# Fitting a helical minibinder to a response regulator domain

This site posed a mixed chemical problem: a cluster of acidic side chains lay beside a hydrophobic patch, with a lysine-rich loop along one edge. A binder had to cover the nonpolar surface while accommodating charges of both signs. The target was a response regulatory domain-containing protein from Halobacteriovorax, and the binder had 66 residues.

Target sequence: MTKKILLLDDEEGLLDLLGDFVEDMGHEVELFSNPIAALESYKNASDDYKMIITDHTMPELSGLSLISQVRETNKEIPCILTSGTAFDEIESLTSSDANFYYLKKPYKKVNLQELLDKINC

Starting binder: QSFREEVLEEMRRLAEEGSDEELVKYALGVIAELYGPKAKRKLIKKYGNEDALSDAVVRVVAKLLQ

All structures and effects described here came from computation, with no experimental measurement. Each variant was built on and compared with the template, meaning the best design up to that point.

## E33I

Binder E33, in helix 2, formed a salt bridge with target K108. Mutating it to isoleucine left predicted binding about the same. I33 only grazed K108, suggesting that the bridge was dispensable. The starting design remained the template.

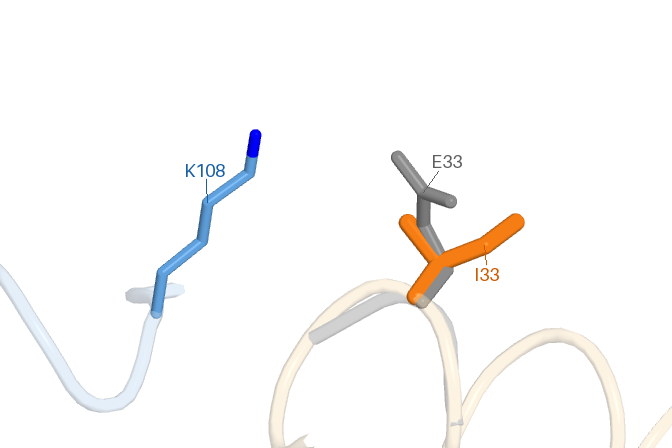
E33I beside target K108, with the old side chain gray, the new one orange and target residues blue. Here and below, any dashes link polar atoms that lie close in one sampled model; the text goes by what most predictions agree on, which may be fewer bonds.

## L43F and R59F

Binder L43, in helix 3, rested on target G13 and L17, while R59, in helix 4, paired with target E11. Making both phenylalanine was predicted to diminish binding sharply. No reliable complex emerged, so crowding at 43 and charge loss at 59 were both possible explanations.

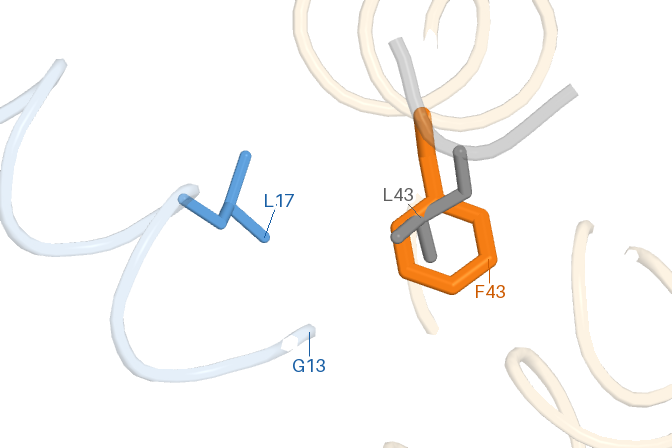
L43F with target G13 and L17.

## E33P and K42E

Along with E33, this variant changed binder K42, which lay against target D16, L17 and D20 and bridged to D20. The modelled interaction became far weaker, with no dependable pose. Proline may have disrupted helix 2, and glutamate may have been repelled by the aspartates.

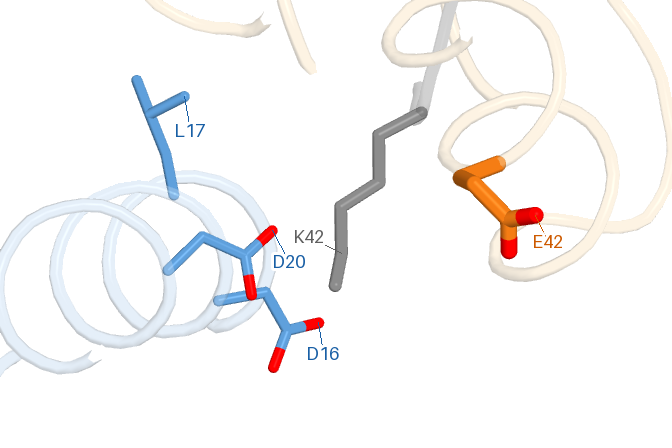
K42E with target D16, L17 and D20.

## R59E and L65W

Binder R59 neutralized target E11, and L65, at the end of helix 4, touched target P106. Predicted binding fell steeply with the two mutations, and the binder could not be placed with confidence. An acid facing E11 was a plausible cause, as was the bulk of tryptophan.

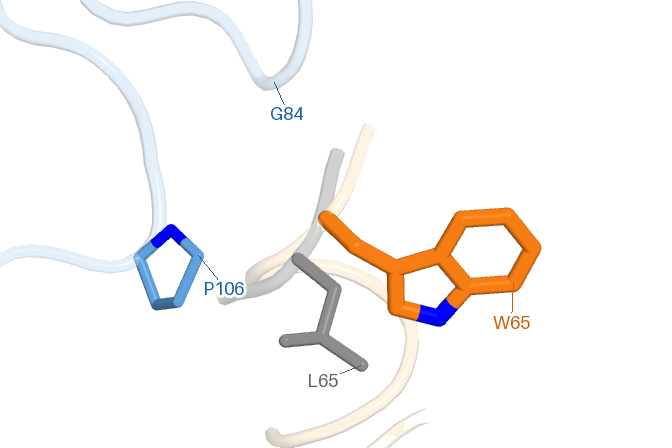
L65W with target G84 and P106.

## F3Y and Y35W

Binder F3, in helix 1, contacted target P106, and Y35, in helix 2, covered target L14, F21, Y107 and K108. This aromatic exchange made no appreciable difference to the modelled interaction. W35 reached target L17 and L18 and hydrogen-bonded to the Y107 backbone, but left L14 and F21, while Y3 hardly met P106. Gains and losses may have cancelled, and neither mutation was kept.

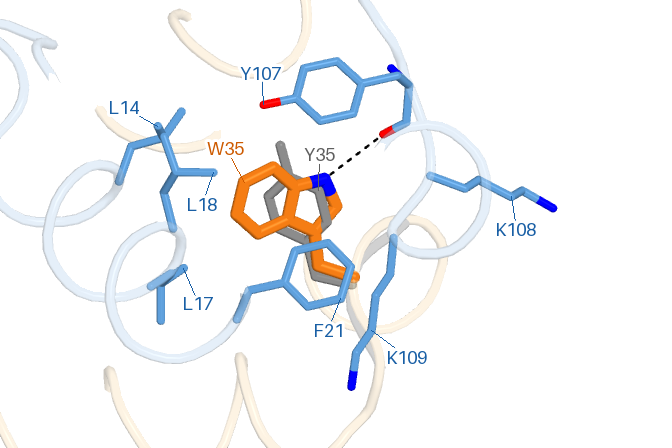
Y35W among target L14, L17, L18, F21 and Y107 to K109.

## L64H

Binder L64, in helix 4, sat against target L14. Histidine here was predicted to diminish binding greatly. H64 lay on target P106 and Y107 instead, hydrogen-bonding to the Y107 backbone, and binder A39 and L43 lost packing. A polar ring was probably a poor substitute for the contact between leucines.

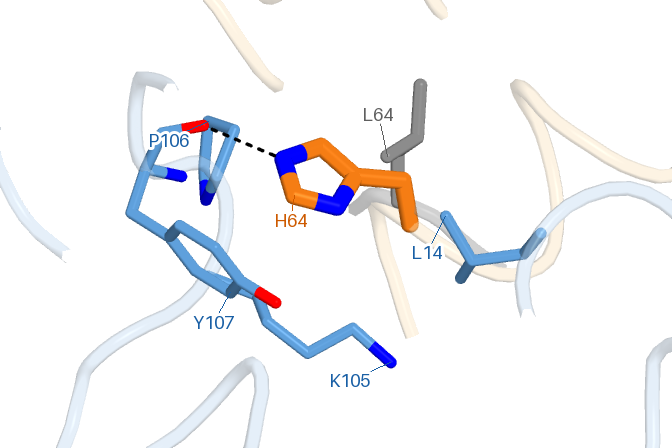
L64H with target L14, K105, P106 and Y107.

## L64W

Next, tryptophan replaced the same leucine facing target L14. The modelled interaction again got much weaker. W64 settled on target K105 and P106, and the backbone hydrogen bond between binder L34 and target K109 disappeared. The large ring apparently could not use the space beside L14.

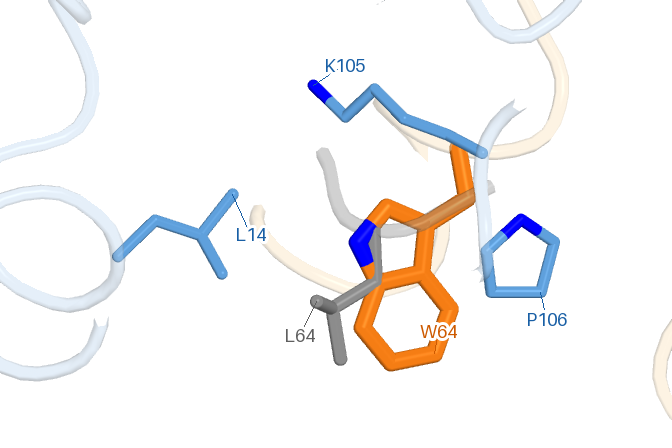
L64W with target L14, K105 and P106.

## Y35M

Methionine replaced the binder tyrosine spanning target L14, F21, Y107 and K108. This mutation was predicted to boost binding, and the variant became the template. M35 packed against target K109, and binder V60 picked up target L14. A slimmer, flexible side chain may have let the helices seat better, although the contacts alone did not explain the gain.

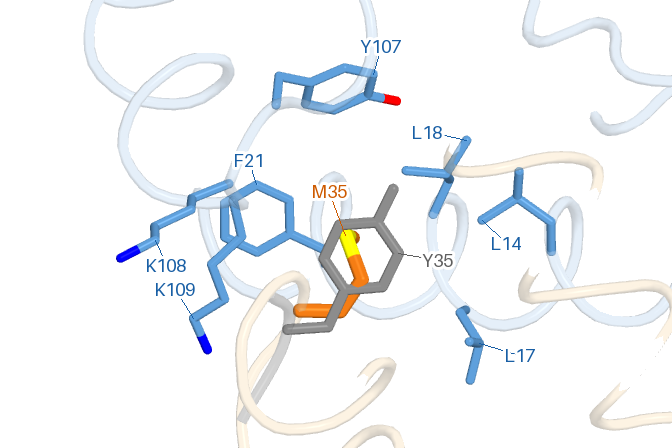
Y35M among target L14, L17, L18, F21 and Y107 to K109.

## L43I and L64F

Binder L43 covered target G13 and L17, and L64 covered target L14. With isoleucine and phenylalanine in their places, the modelled interaction got weaker. F64 kept L14 and added target K105, P106 and Y107, but I43 had no lasting contact, and binder K63 stopped packing on target D55. Those losses may have outweighed the ring's extra reach.

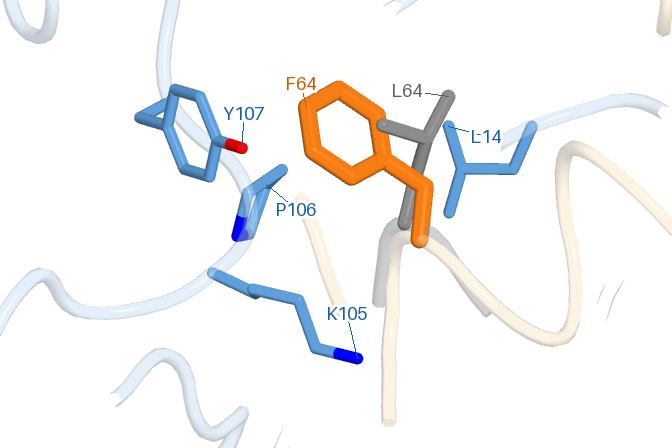
L64F with target L14, K105, P106 and Y107.

## R59L and L65F

This variant replaced binder R59, the partner of target E11, and L65, which touched target P106. Together the mutations diminished predicted binding. F65 still met P106, whereas L59 only brushed E11, making the missing salt bridge the likelier, though unproven, cause.

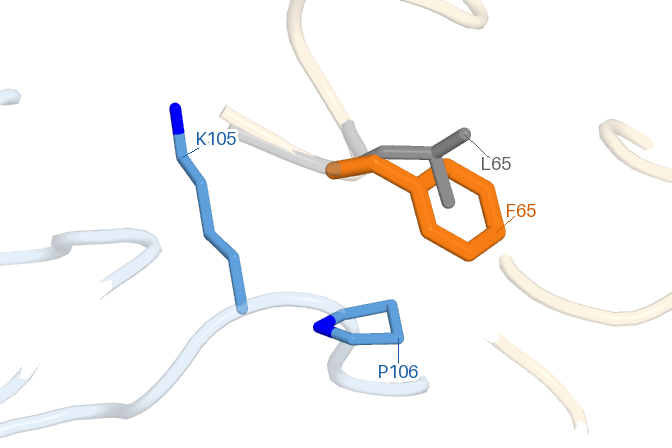
L65F with target K105 and P106.

## L34H and K46G

Binder L34 made a backbone hydrogen bond to target K109, and K46, in helix 3, bridged to target D16. A much weaker modelled interaction followed. H34 kept the hydrogen bond and touched target K108, but G46 made no steady contact and binder L64 came off target L14. Glycine may also have loosened the helix, though the mutations were not tested separately.

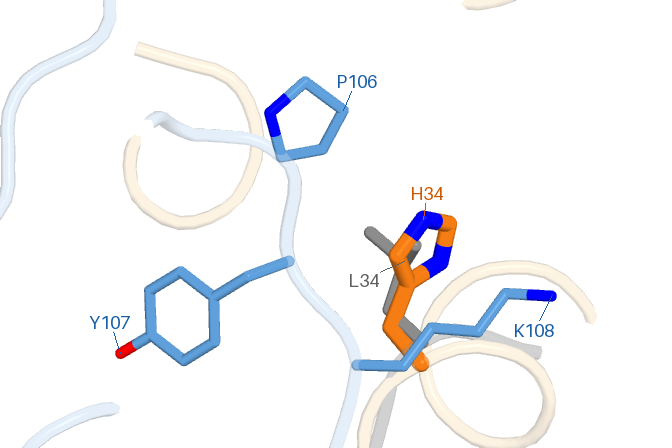
L34H with target P106, Y107 and K108.

## R4K

In the template, binder R4 of helix 1 hydrogen-bonded to the backbone of target G84 and K105. Lysine left predicted binding essentially unchanged. K4 lost those bonds and just skimmed target P106, so they seemed to contribute little. The template kept R4.

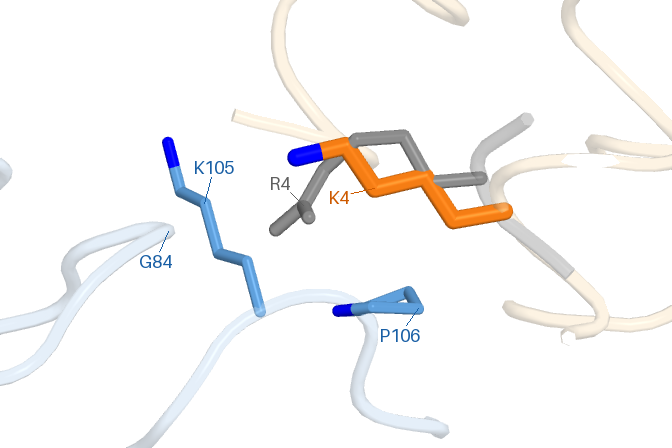
R4K with target G84, K105 and P106.

## L43K and R59I

Here a charge replaced binder L43 over target G13 and L17, and a hydrocarbon replaced R59 beside target E11. The pair was predicted to diminish binding severely, and no trustworthy pose was found. Burying a lysine or leaving E11 unpaired could each have been costly.

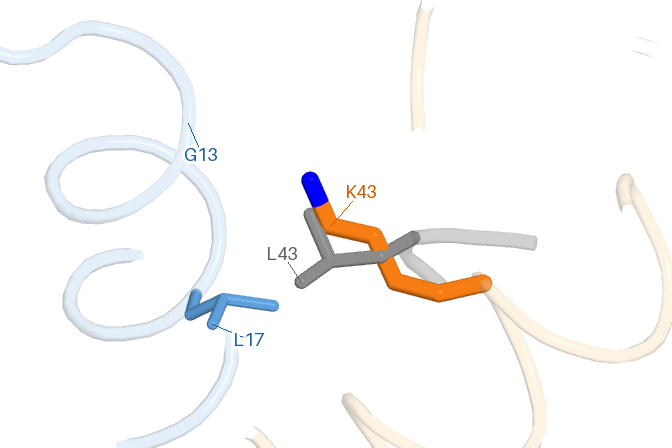
L43K laid onto the template's pose, with target G13 and L17.

## K46R

Binder K46 packed against target D16 and formed a salt bridge with it. With arginine, the modelled interaction held about level. R46 bridged to both target E12 and D16, but binder V60 lost target L14. The added ion pair brought no evident net benefit and was not carried forward.

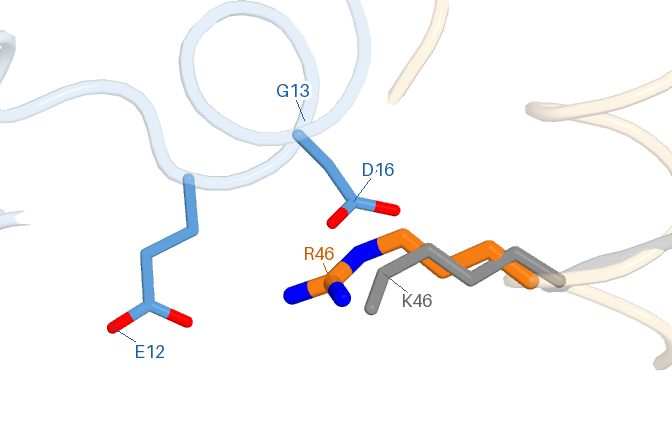
K46R with target E12, G13 and D16.

## K42R and L64M

Binder K42 lay across target D16, L17 and D20, bridging to D20, while L64 touched target L14. The modelled interaction got stronger, and this variant became the template. R42 bridged to both aspartates, as binder K46 gave up its bridge to D16, and M64 stayed on L14. Binder M35 also reached target L18 and F21, and K38 gained a bridge to D20. Arginine's broad charged group and methionine's flexibility may both have helped, but their shares were unknown.

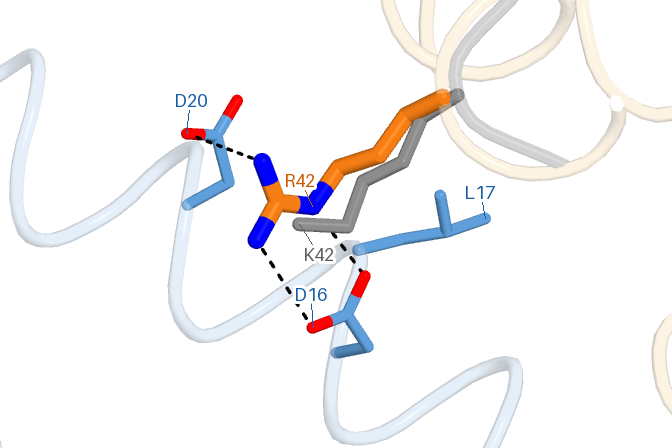
K42R with target D16, L17 and D20.

## E33Y

Binder E33 still paired with target K108. Tyrosine in its place was predicted to diminish binding drastically, leaving no convincing complex. Since isoleucine had been tolerated on the starting design, the ring's bulk was a better suspect than the lost charge.

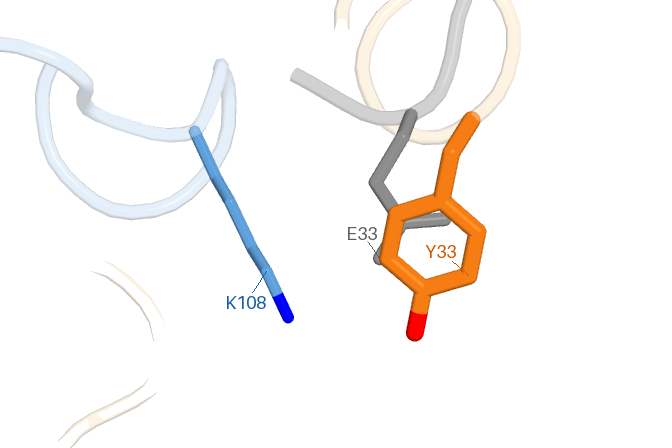
E33Y with target K108.

## E33Y and K38R

The same replacement of the partner of target K108 was combined with a mutation at binder K38, which bridged from helix 3 to target D20 and D24. Once more, the modelled interaction was far weaker and the pose uncertain. E33Y alone had done as much, so arginine evidently offered no rescue.

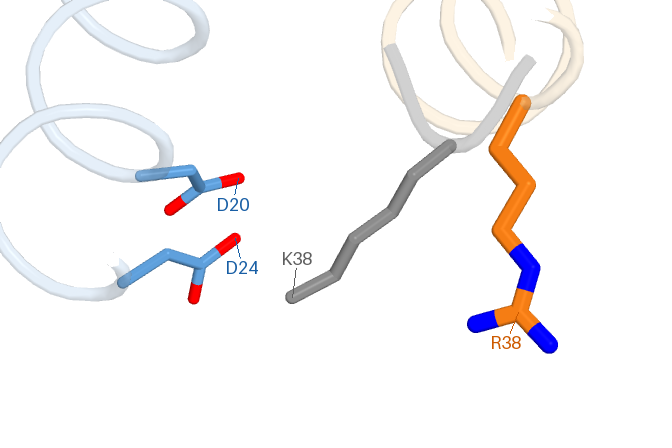
K38R with target D20 and D24.

## Y47H and E50P

Binder Y47 scarcely reached target E12 and G13, and E50 sat in a loop with no persistent target contact. Predicted binding stayed about where it was. Neither new residue engaged the target steadily, as might be expected at the periphery, and both were left out.

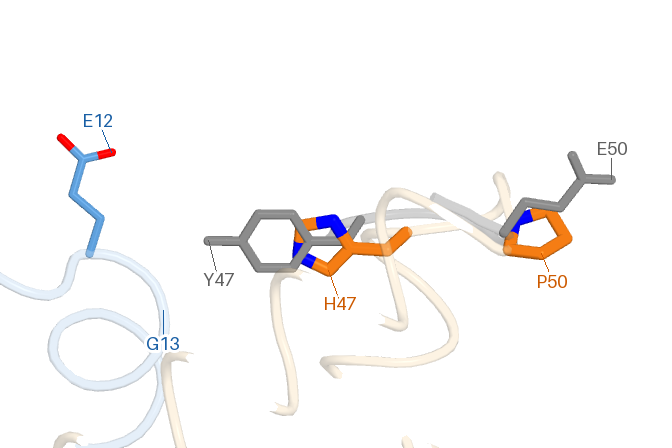
Y47H and E50P, with target E12 and G13.

## K38R

On its own, arginine replaced the binder lysine facing target D20 and D24. The modelled interaction showed no real change. R38 made the same salt bridges, suggesting that either base suited this position, and the template retained K38.

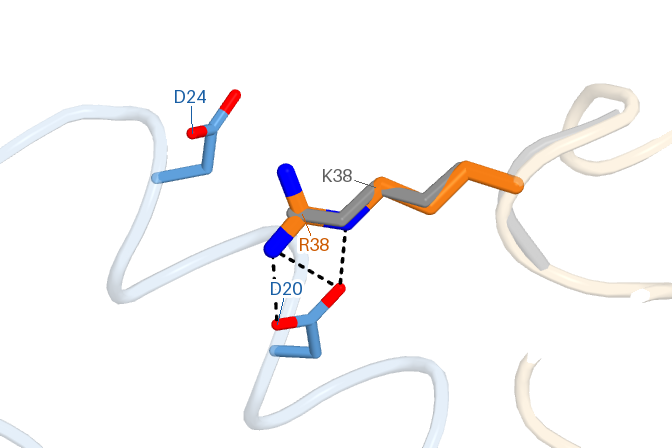
K38R on its own, with target D20 and D24.

## The resulting design

The best design carried Y35M, K42R and L64M. Its predicted binding was far stronger than that of the start, and its interface was modelled with confidence.

Final binder: QSFREEVLEEMRRLAEEGSDEELVKYALGVIAELMGPKAKRRLIKKYGNEDALSDAVVRVVAKMLQ

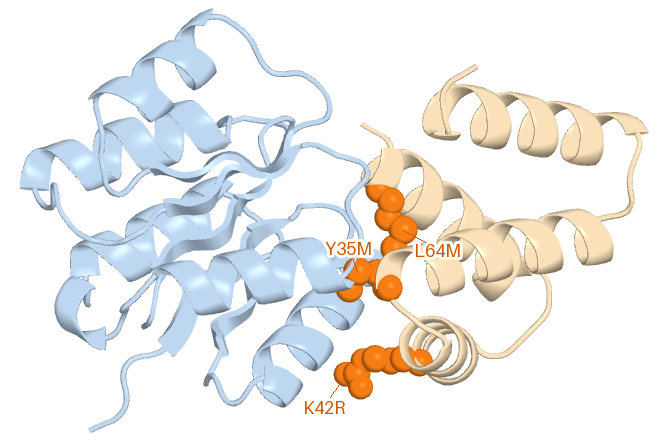
The final complex, with the target pale blue, the binder pale orange and side chains that differ from the start as orange spheres.

## What this target wanted from a binder

The predictions favored nonpolar, nonaromatic side chains over target G13, L14, L17, L18 and F21, supplied by binder M35, A39, L43, V60 and M64. Methionine outperformed tyrosine at 35, and leucine or methionine suited 64. Binder F3, L34 and L65 covered target P106.

Around that core, the models favored positive charge: binder K38, R42 and K46 along target D16, D20 and D24, and R59 at target E11. Binder K63, never mutated, bridged to target D9, D10 and D55.

The predictions argued against histidine or tryptophan at binder position 64 and tyrosine at 33. Every variant that replaced L43, or removed the positive charge at 42, 46 or 59, also weakened the modelled interaction, although each carried a second mutation that could have shared the blame.